# Mutating a minibinder against a STAS/SEC14 domain-containing protein

The target is a STAS/SEC14 domain-containing protein from *Pseudodesulfovibrio*.

Target sequence: MNYTACIQPMGTYLKVTVSGTMESLEDLTDFADLLRKLSDEYGLNWALLDERRLRKHFDILDAYNLAEADITAEAAARGVRMACLPHPEDLEFARNIETIMHNRSISYRVFTDQKDAEAWLTR

Starting binder: DFALLDRIFNTLRKIKAVARQNGSSKEGTDEIKKYIRELMDLLKAFENLPKRVIDFIIKTLRKIKKLVGSNNPEVIKLLKEVIDYLEEKKKKQ

Predicted starting complex, target first:
């Protein structure tokens, strides 16, 4: 496991700053489970995912597998909202993930500007 | 090409959903046949589909065959035709 996460509660949302690499579906699943546990712990369903220092070496099939998992269906039912700030080199890939999650009723949106992400997340 | 891949996976999801909920009715059978035709067209349009993705699609189609069961031999035959096409595609790539 080659990623780290730093969590800051911001009142109505969690700011999760992620660095390192995610290389597999196992890493994706572990991160999704972490976000679920943090949502439970803080009682918050909204998150700013600052992934600008995170590289994603998993493929689009791994993303589809996560999207079909029970944890994703539970997130949809729960009404989660996630604003993502991706690494610049992963921007196109992040947009593809946005489409996959949108098709599964997950409010997940990609931004390149933090102020825009926070504005969307708190409206 | 993400657009084609996304359409393939969405079509698979639709086939699975109908098979689970309505797979033995006339209407469900007609829907599944339509989606299987669409899936085949998409698979033929995707010239260099990675082996890992082909394997995933085959695995999914086998699960759908189990959901349909012996109650709908017409759909079982069509699902087998797609699996056979994919096995051949995997060998040629």
């Amino acid at each position: 496991m080659n990623y780290t996460a730093c969590i800051q509660p911001m009142g109505t949302y969690l700011k999760v700053t992620v660095s390192g690499t995610m290389e597999s579906l196992e890493d994706l699943t572990d991160f999704a489970d972490l976000l679920r546990k943090l949502s439970d712990e803080y009682g918050l369903n909204w998150a700013l995912l600052d992934e600008r220092r995170l590289r994603k070496h998993f493929d689009i099939l791994d993303a589809y597998n996560l999207a079909e998992a029970d944890i994703t269906a539970e997130a949809a039912a729960r009404g989660v909202r996630m604003a993502c700030l991706p690494h610049p080199e992963d921007l196109e890939f992040a947009r593809n993930i946005e489409t996959i999650m949108h098709n599964r009723s997950i409010s997940y949106r990609v931004f390149t500007d933090q102020k825009d992400a926070e504005a969307w997340l708190t409206r | 090409d993400f657009a084609l891949l996304d359409r393939i996976f969405n079509t698979l999801r639709k086939i699975k959903a109908v098979a689970r909920q309505n797979g033995s009715s006339k209407e469900g059978t007609d829907e599944i046949k339509k989606y299987i035709r669409e899936l085949m067209d998409l698979l033929k349009a995707f010239e260099n589909l990675p082996k890992r993705v082909i394997d995933f699609i085959i695995k999914t189609l086998r699960k759908i065959k189990k959901l349909v069961g012996s109650n709908n031999p017409e759909v079982i035959k069509l699902l087998k035709e797609v699996i056979d096409y994919l096995e051949e595609k995997k060998k040629k790539q």

All structures and binding outcomes here are predictions from modelled interfaces, not measurements.

## D6E and F9Y

In the binder's first helix, D6 hydrogen bonds to target Y64, and F9 rests against target L61 and Y64. Is binding preserved, improved or reduced following D6E and F9Y?

Reduced, the prediction says, and the mutant cannot be placed reliably on the target. Either the longer acid or the added hydroxyl might fit poorly around target Y64.

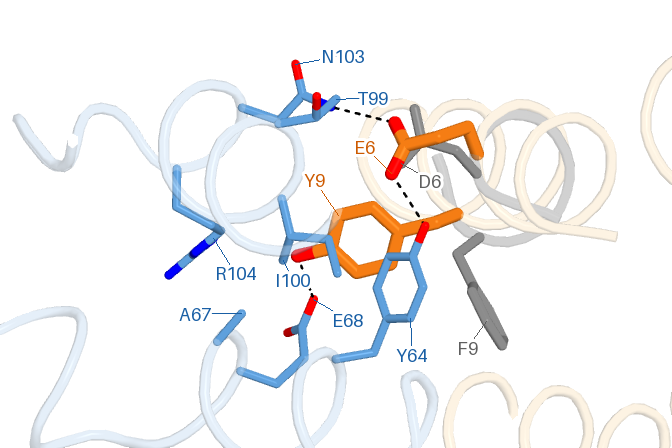
D6E and F9Y near target Y64, I100 and R104, with old side chains gray, new ones orange and target residues blue. Throughout, dashed lines are the polar contacts of just the one model drawn; some don't hold up in repeat predictions, and the text doesn't count them.

## V53W and F56W

In the binder's third helix, V53 grazes target L61 and F56 sits against it. Do V53W and F56W bring stronger binding than the parent sequence offers?

No, predicted binding weakens, and the bound arrangement is uncertain. Two bulky tryptophans may be too much to fit around one leucine.

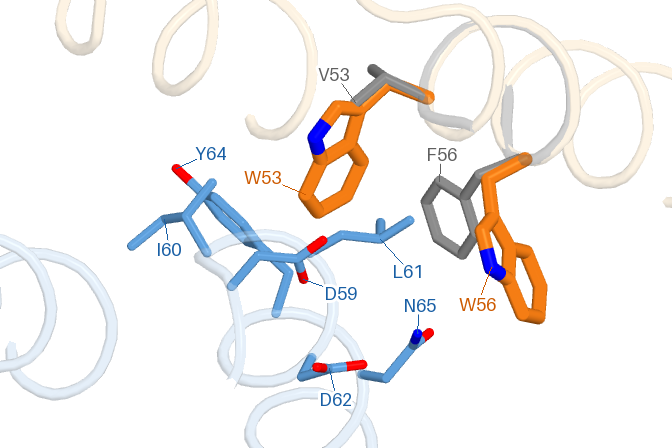
V53W and F56W laid onto the parent's pose, near target L61, Y64 and N65.

## K16M and R52E

Binder K16 brushes target E68, while R52 forms salt bridges with target D59 and D62 and leans on L61. After K16M and R52E, does the binder hold on more or less avidly?

Far less avidly, the model suggests, with no dependable complex. Putting a negative charge beside two target aspartates is the likely problem, though K16M may contribute.

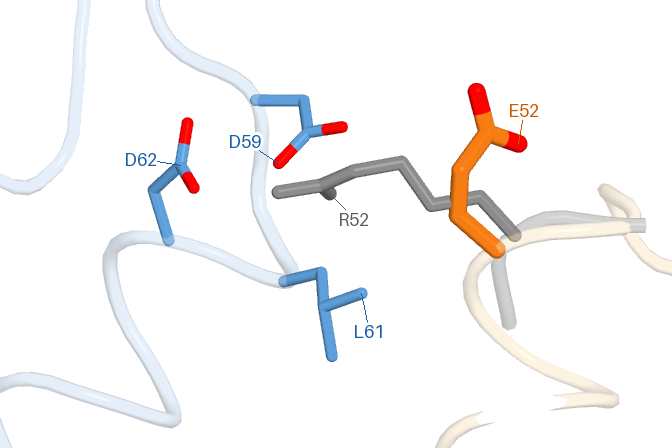
R52E laid onto the parent's pose, beside target D59, L61 and D62.

## R13Y and T60L

Binder R13 lies against target R104, bringing two positive charges together, while T60, in the third helix, has no steady contact. Which word fits binding with R13Y and T60L: stronger or weaker?

Stronger, as modelled, and this mutant becomes the parent sequence. Y13 lies against target R104 and L60 reaches target E68. Binder N10 and F56 also gain packing against target N103 and Y64, respectively. Both reduced repulsion and added nonpolar surface could help.

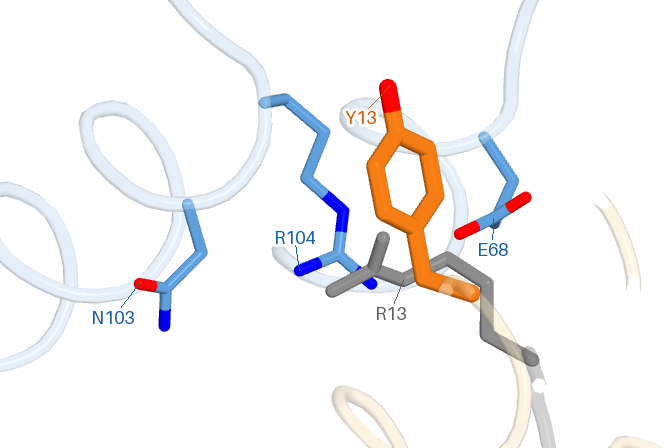
R13Y beside target E68, N103 and R104.

## Y13R and A17V

Y13R restores arginine where the tyrosine meets target R104, and A17V alters a first-helix residue with no lasting contact. Would they disrupt binding?

No, predicted binding looks about the same, and the parent sequence stays. R13 again sits against the like-charged target R104, but a hydrogen bond to the backbone of target N103 may compensate. V17 makes no steady contact. This hints that T60L mattered in the previous gain, although A17V clouds the comparison.

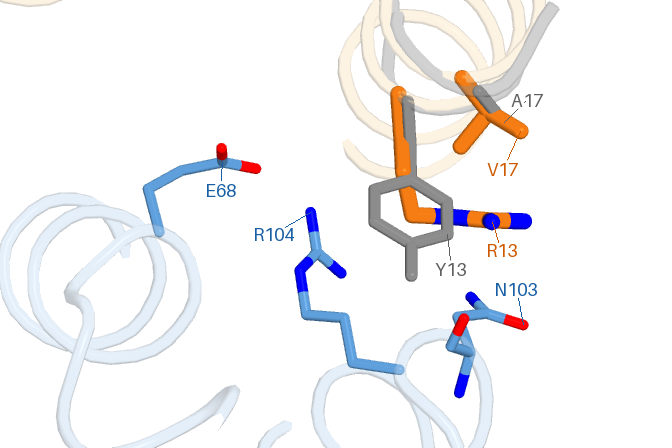
Y13R and A17V, with target E68, N103 and R104.

## F9L and N10D

Binder F9 now rests on target Y64, and N10 both packs against and hydrogen bonds to target N103. Do F9L and N10D preserve, improve or reduce binding?

They reduce it, by prediction. L9 still meets target Y64, but D10 only skims target N103 and R104. Binder Y13 gains contact with target E68, while K16 loses its salt bridge to that residue and F56 leaves target Y64. The lost polar contacts may explain the drop.

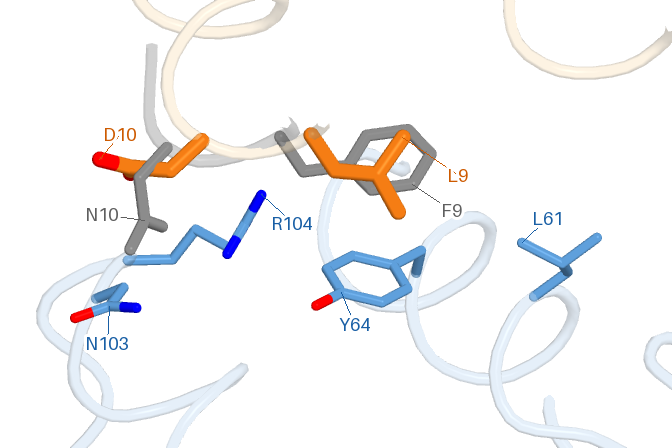
F9L and N10D near target Y64, N103 and R104.

## F9L and K51I

F9L again replaces the ring touching target Y64, this time with K51I, at a third-helix position lacking steady contact. Does this pair bring stronger binding?

No, computed binding weakens. L9 keeps touching target Y64, and binder F2 joins it there, so the contacts do not explain the loss.

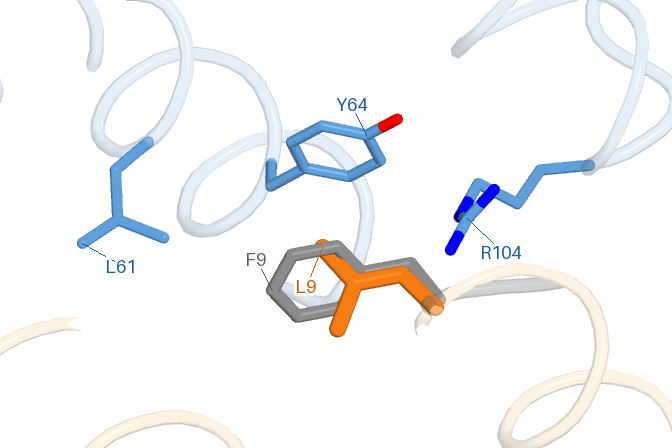
F9L with target L61, Y64 and R104.

## F9L and I83V

The same mutation beside target Y64 comes with I83V in the binder's fourth helix, where I83 has no regular target contact. Does this mutant bind more or less avidly?

Less avidly, it seems from the model. L9 stays on target Y64 and V83 gains no contact. The smaller valine could loosen the binder's own packing, but the interface offers no clear explanation.

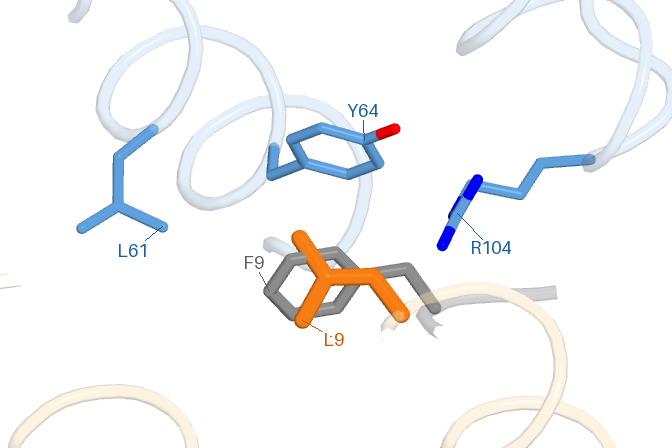
F9L near target L61, Y64 and R104.

## D6L and L12V

In the parent sequence, D6 hydrogen bonds to target Y64 and N103, while binder L12 has no steady partner on the target. Is binding with D6L and L12V stronger or weaker?

Much weaker, as predicted, with no trustworthy placement. Leucine's side chain cannot make aspartate's hydrogen bonds, a plausible cause, though L12V might also unsettle the binder.

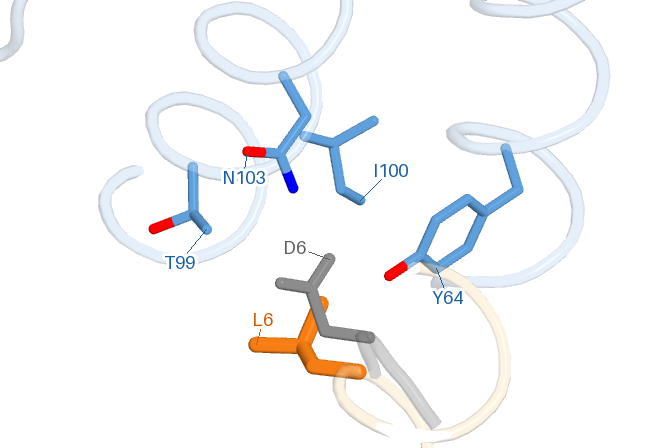
D6L among target Y64, T99, I100 and N103.

## D6N and L60F

D6N removes the charge from the partner of target Y64 and N103, and L60F enlarges the binder residue touching target E68. Would these mutations disrupt binding?

Yes, binding is expected to suffer. N6 keeps both hydrogen-bond partners and F60 still meets target E68, but binder N10 loses its packing against target N103. Either the missing charge or the larger ring could be responsible.

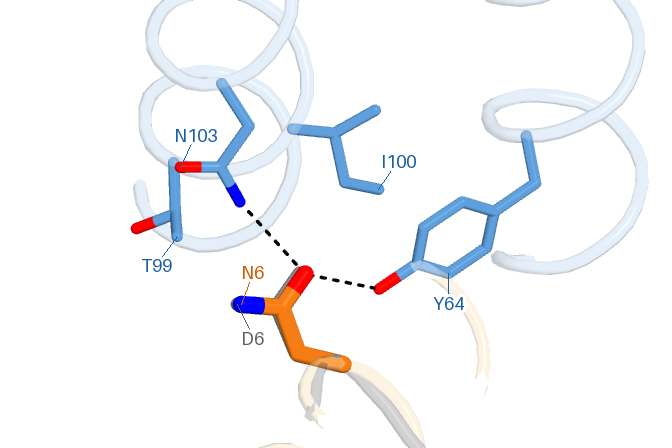
D6N among target Y64, T99, I100 and N103.

## F9Q and R52K

Binder F9 contacts target Y64, while R52 pairs with target D59 and D62 and touches L61. Is binding preserved, improved or reduced following F9Q and R52K?

Sharply reduced in the prediction, which finds no convincing complex. Glutamine makes a hydrophobic contact position polar, and lysine, though still positive, may bridge two acids less well than arginine's broad tip.

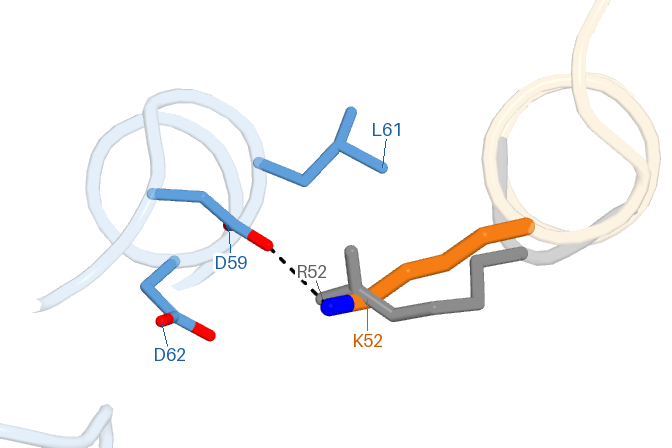
R52K beside target D59, L61 and D62.

## L5Q and K16N

Binder L5 lightly touches target I60 and Y64, and K16 forms a salt bridge with target E68. Do L5Q and K16N strengthen binding?

No, modelled binding weakens greatly, and the binder's position is unclear. Short, neutral asparagine cannot keep the salt bridge, and glutamine may suit the nonpolar surroundings of position 5 poorly.

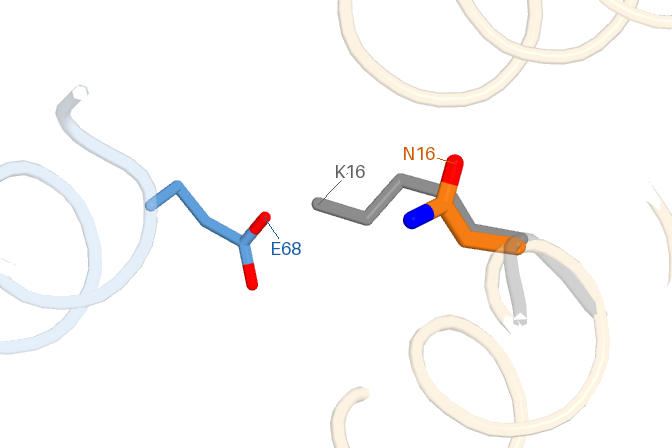
K16N laid onto the parent's pose, near target E68.

## F9L and K65M

F9L changes the contact with target Y64, and K65M replaces a third-helix lysine with no consistent target contact. After both, does the binder bind more or less avidly?

Far more avidly, according to the prediction, and this mutant becomes the parent sequence. L9 and F2 both meet target Y64, Y13 gains target E68, and R52 adds packing against target D59. Binder K16 loses its salt bridge, while N10 and F56 lose packing against target N103 and Y64, respectively.

Several of these shifts also appeared in the losing F9L mutants, so they do not readily explain the gain. M65 has no steady target contact and may act through the binder's fold, alone or together with L9.

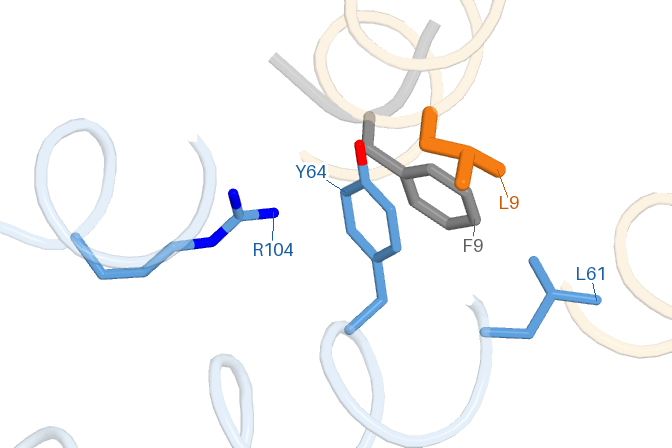
F9L beside target L61, Y64 and R104.

## L9Y and F56K

Binder L9 sits on target Y64, and F56 covers target L61 and N65. Which describes binding with L9Y and F56K: stronger or weaker?

Far weaker, by computation, with no reliable bound structure. Lysine brings a charge to a largely nonpolar contact, which is probably costly. Tyrosine at binder position 9 has also now appeared in two losing mutants.

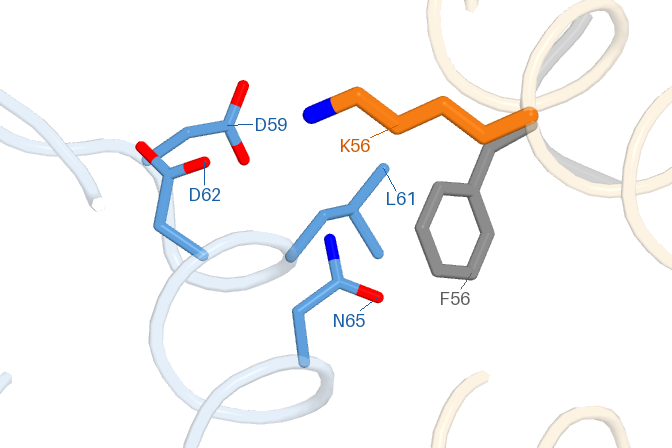
F56K near target D59, L61, D62 and N65.

## D6L and R7A

Binder D6 hydrogen bonds to target Y64, while its neighbor R7 has no steady contact. Would D6L and R7A disrupt binding?

Yes, severely, in the model. L6 loses the hydrogen bond and settles against target N96, T99 and I100. Binder F2 leaves target Y64, T99 and I100 and gains F93, while binder L5 and L9 pick up target I60 and L61, respectively. Leucine seems to displace F2, and the new contacts apparently cannot compensate.

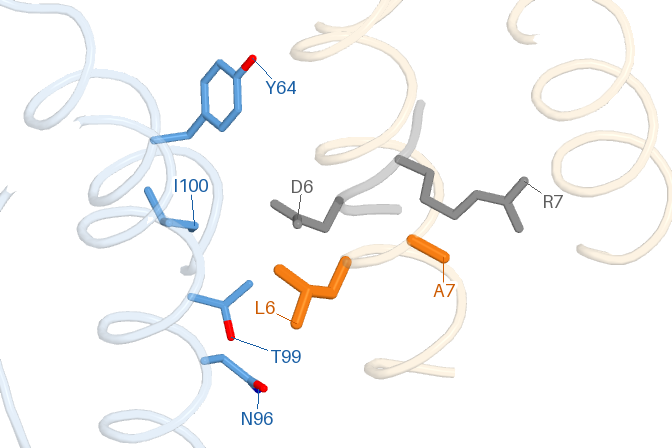
D6L and R7A, with target Y64, N96, T99 and I100.

## D6T and F56V

D6T changes the hydrogen-bond partner of target Y64, and F56V shrinks the side chain covering target L61 and N65. Is binding preserved, improved or reduced?

Greatly reduced, as predicted, and no credible placement emerges. Threonine may be too short to replace aspartate, and valine too small to replace the ring.

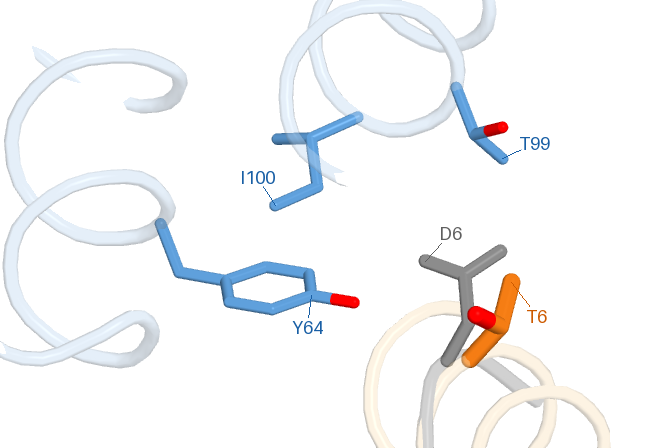
D6T laid onto the parent's pose, near target Y64, T99 and I100.

## What this target wants from a binder

The best design carries F9L, R13Y, T60L and K65M. Its interface is modelled with confidence, and it is predicted to bind far better than the start.

Final sequence: DFALLDRILNTLYKIKAVARQNGSSKEGTDEIKKYIRELMDLLKAFENLPKRVIDFIIKLLRKIMKLVGSNNPEVIKLLKEVIDYLEEKKKKQ

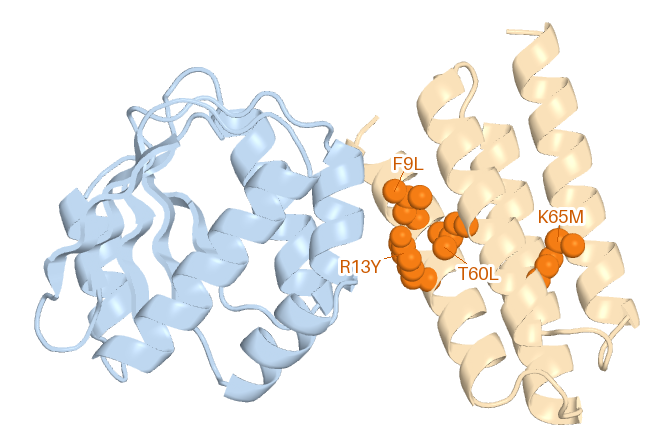
The final complex, with the target pale blue, the binder pale orange and side chains that differ from the start as orange spheres.

On the binder's first helix, the predictions favor surrounding target Y64 with an aromatic F2, a hydrogen-bonding D6 and a hydrophobic residue at position 9, where leucine wins only alongside M65. F2 also covers target I60, N96, T99 and I100. Farther along, polar N10 hydrogen bonds to target R104, and Y13 rests on target E68.

On the third helix, they favor arginine at position 52, paired with target D59, and phenylalanine at 56, against target L61 and N65. Binder L60 and M65 are worth keeping, though neither is among the final interface's main contacts.

The predictions argue against replacing binder D6, R52 or F56, or putting polar groups at position 9. Every such mutant fares worse, although each carries two mutations, so the blame on any single residue remains an inference.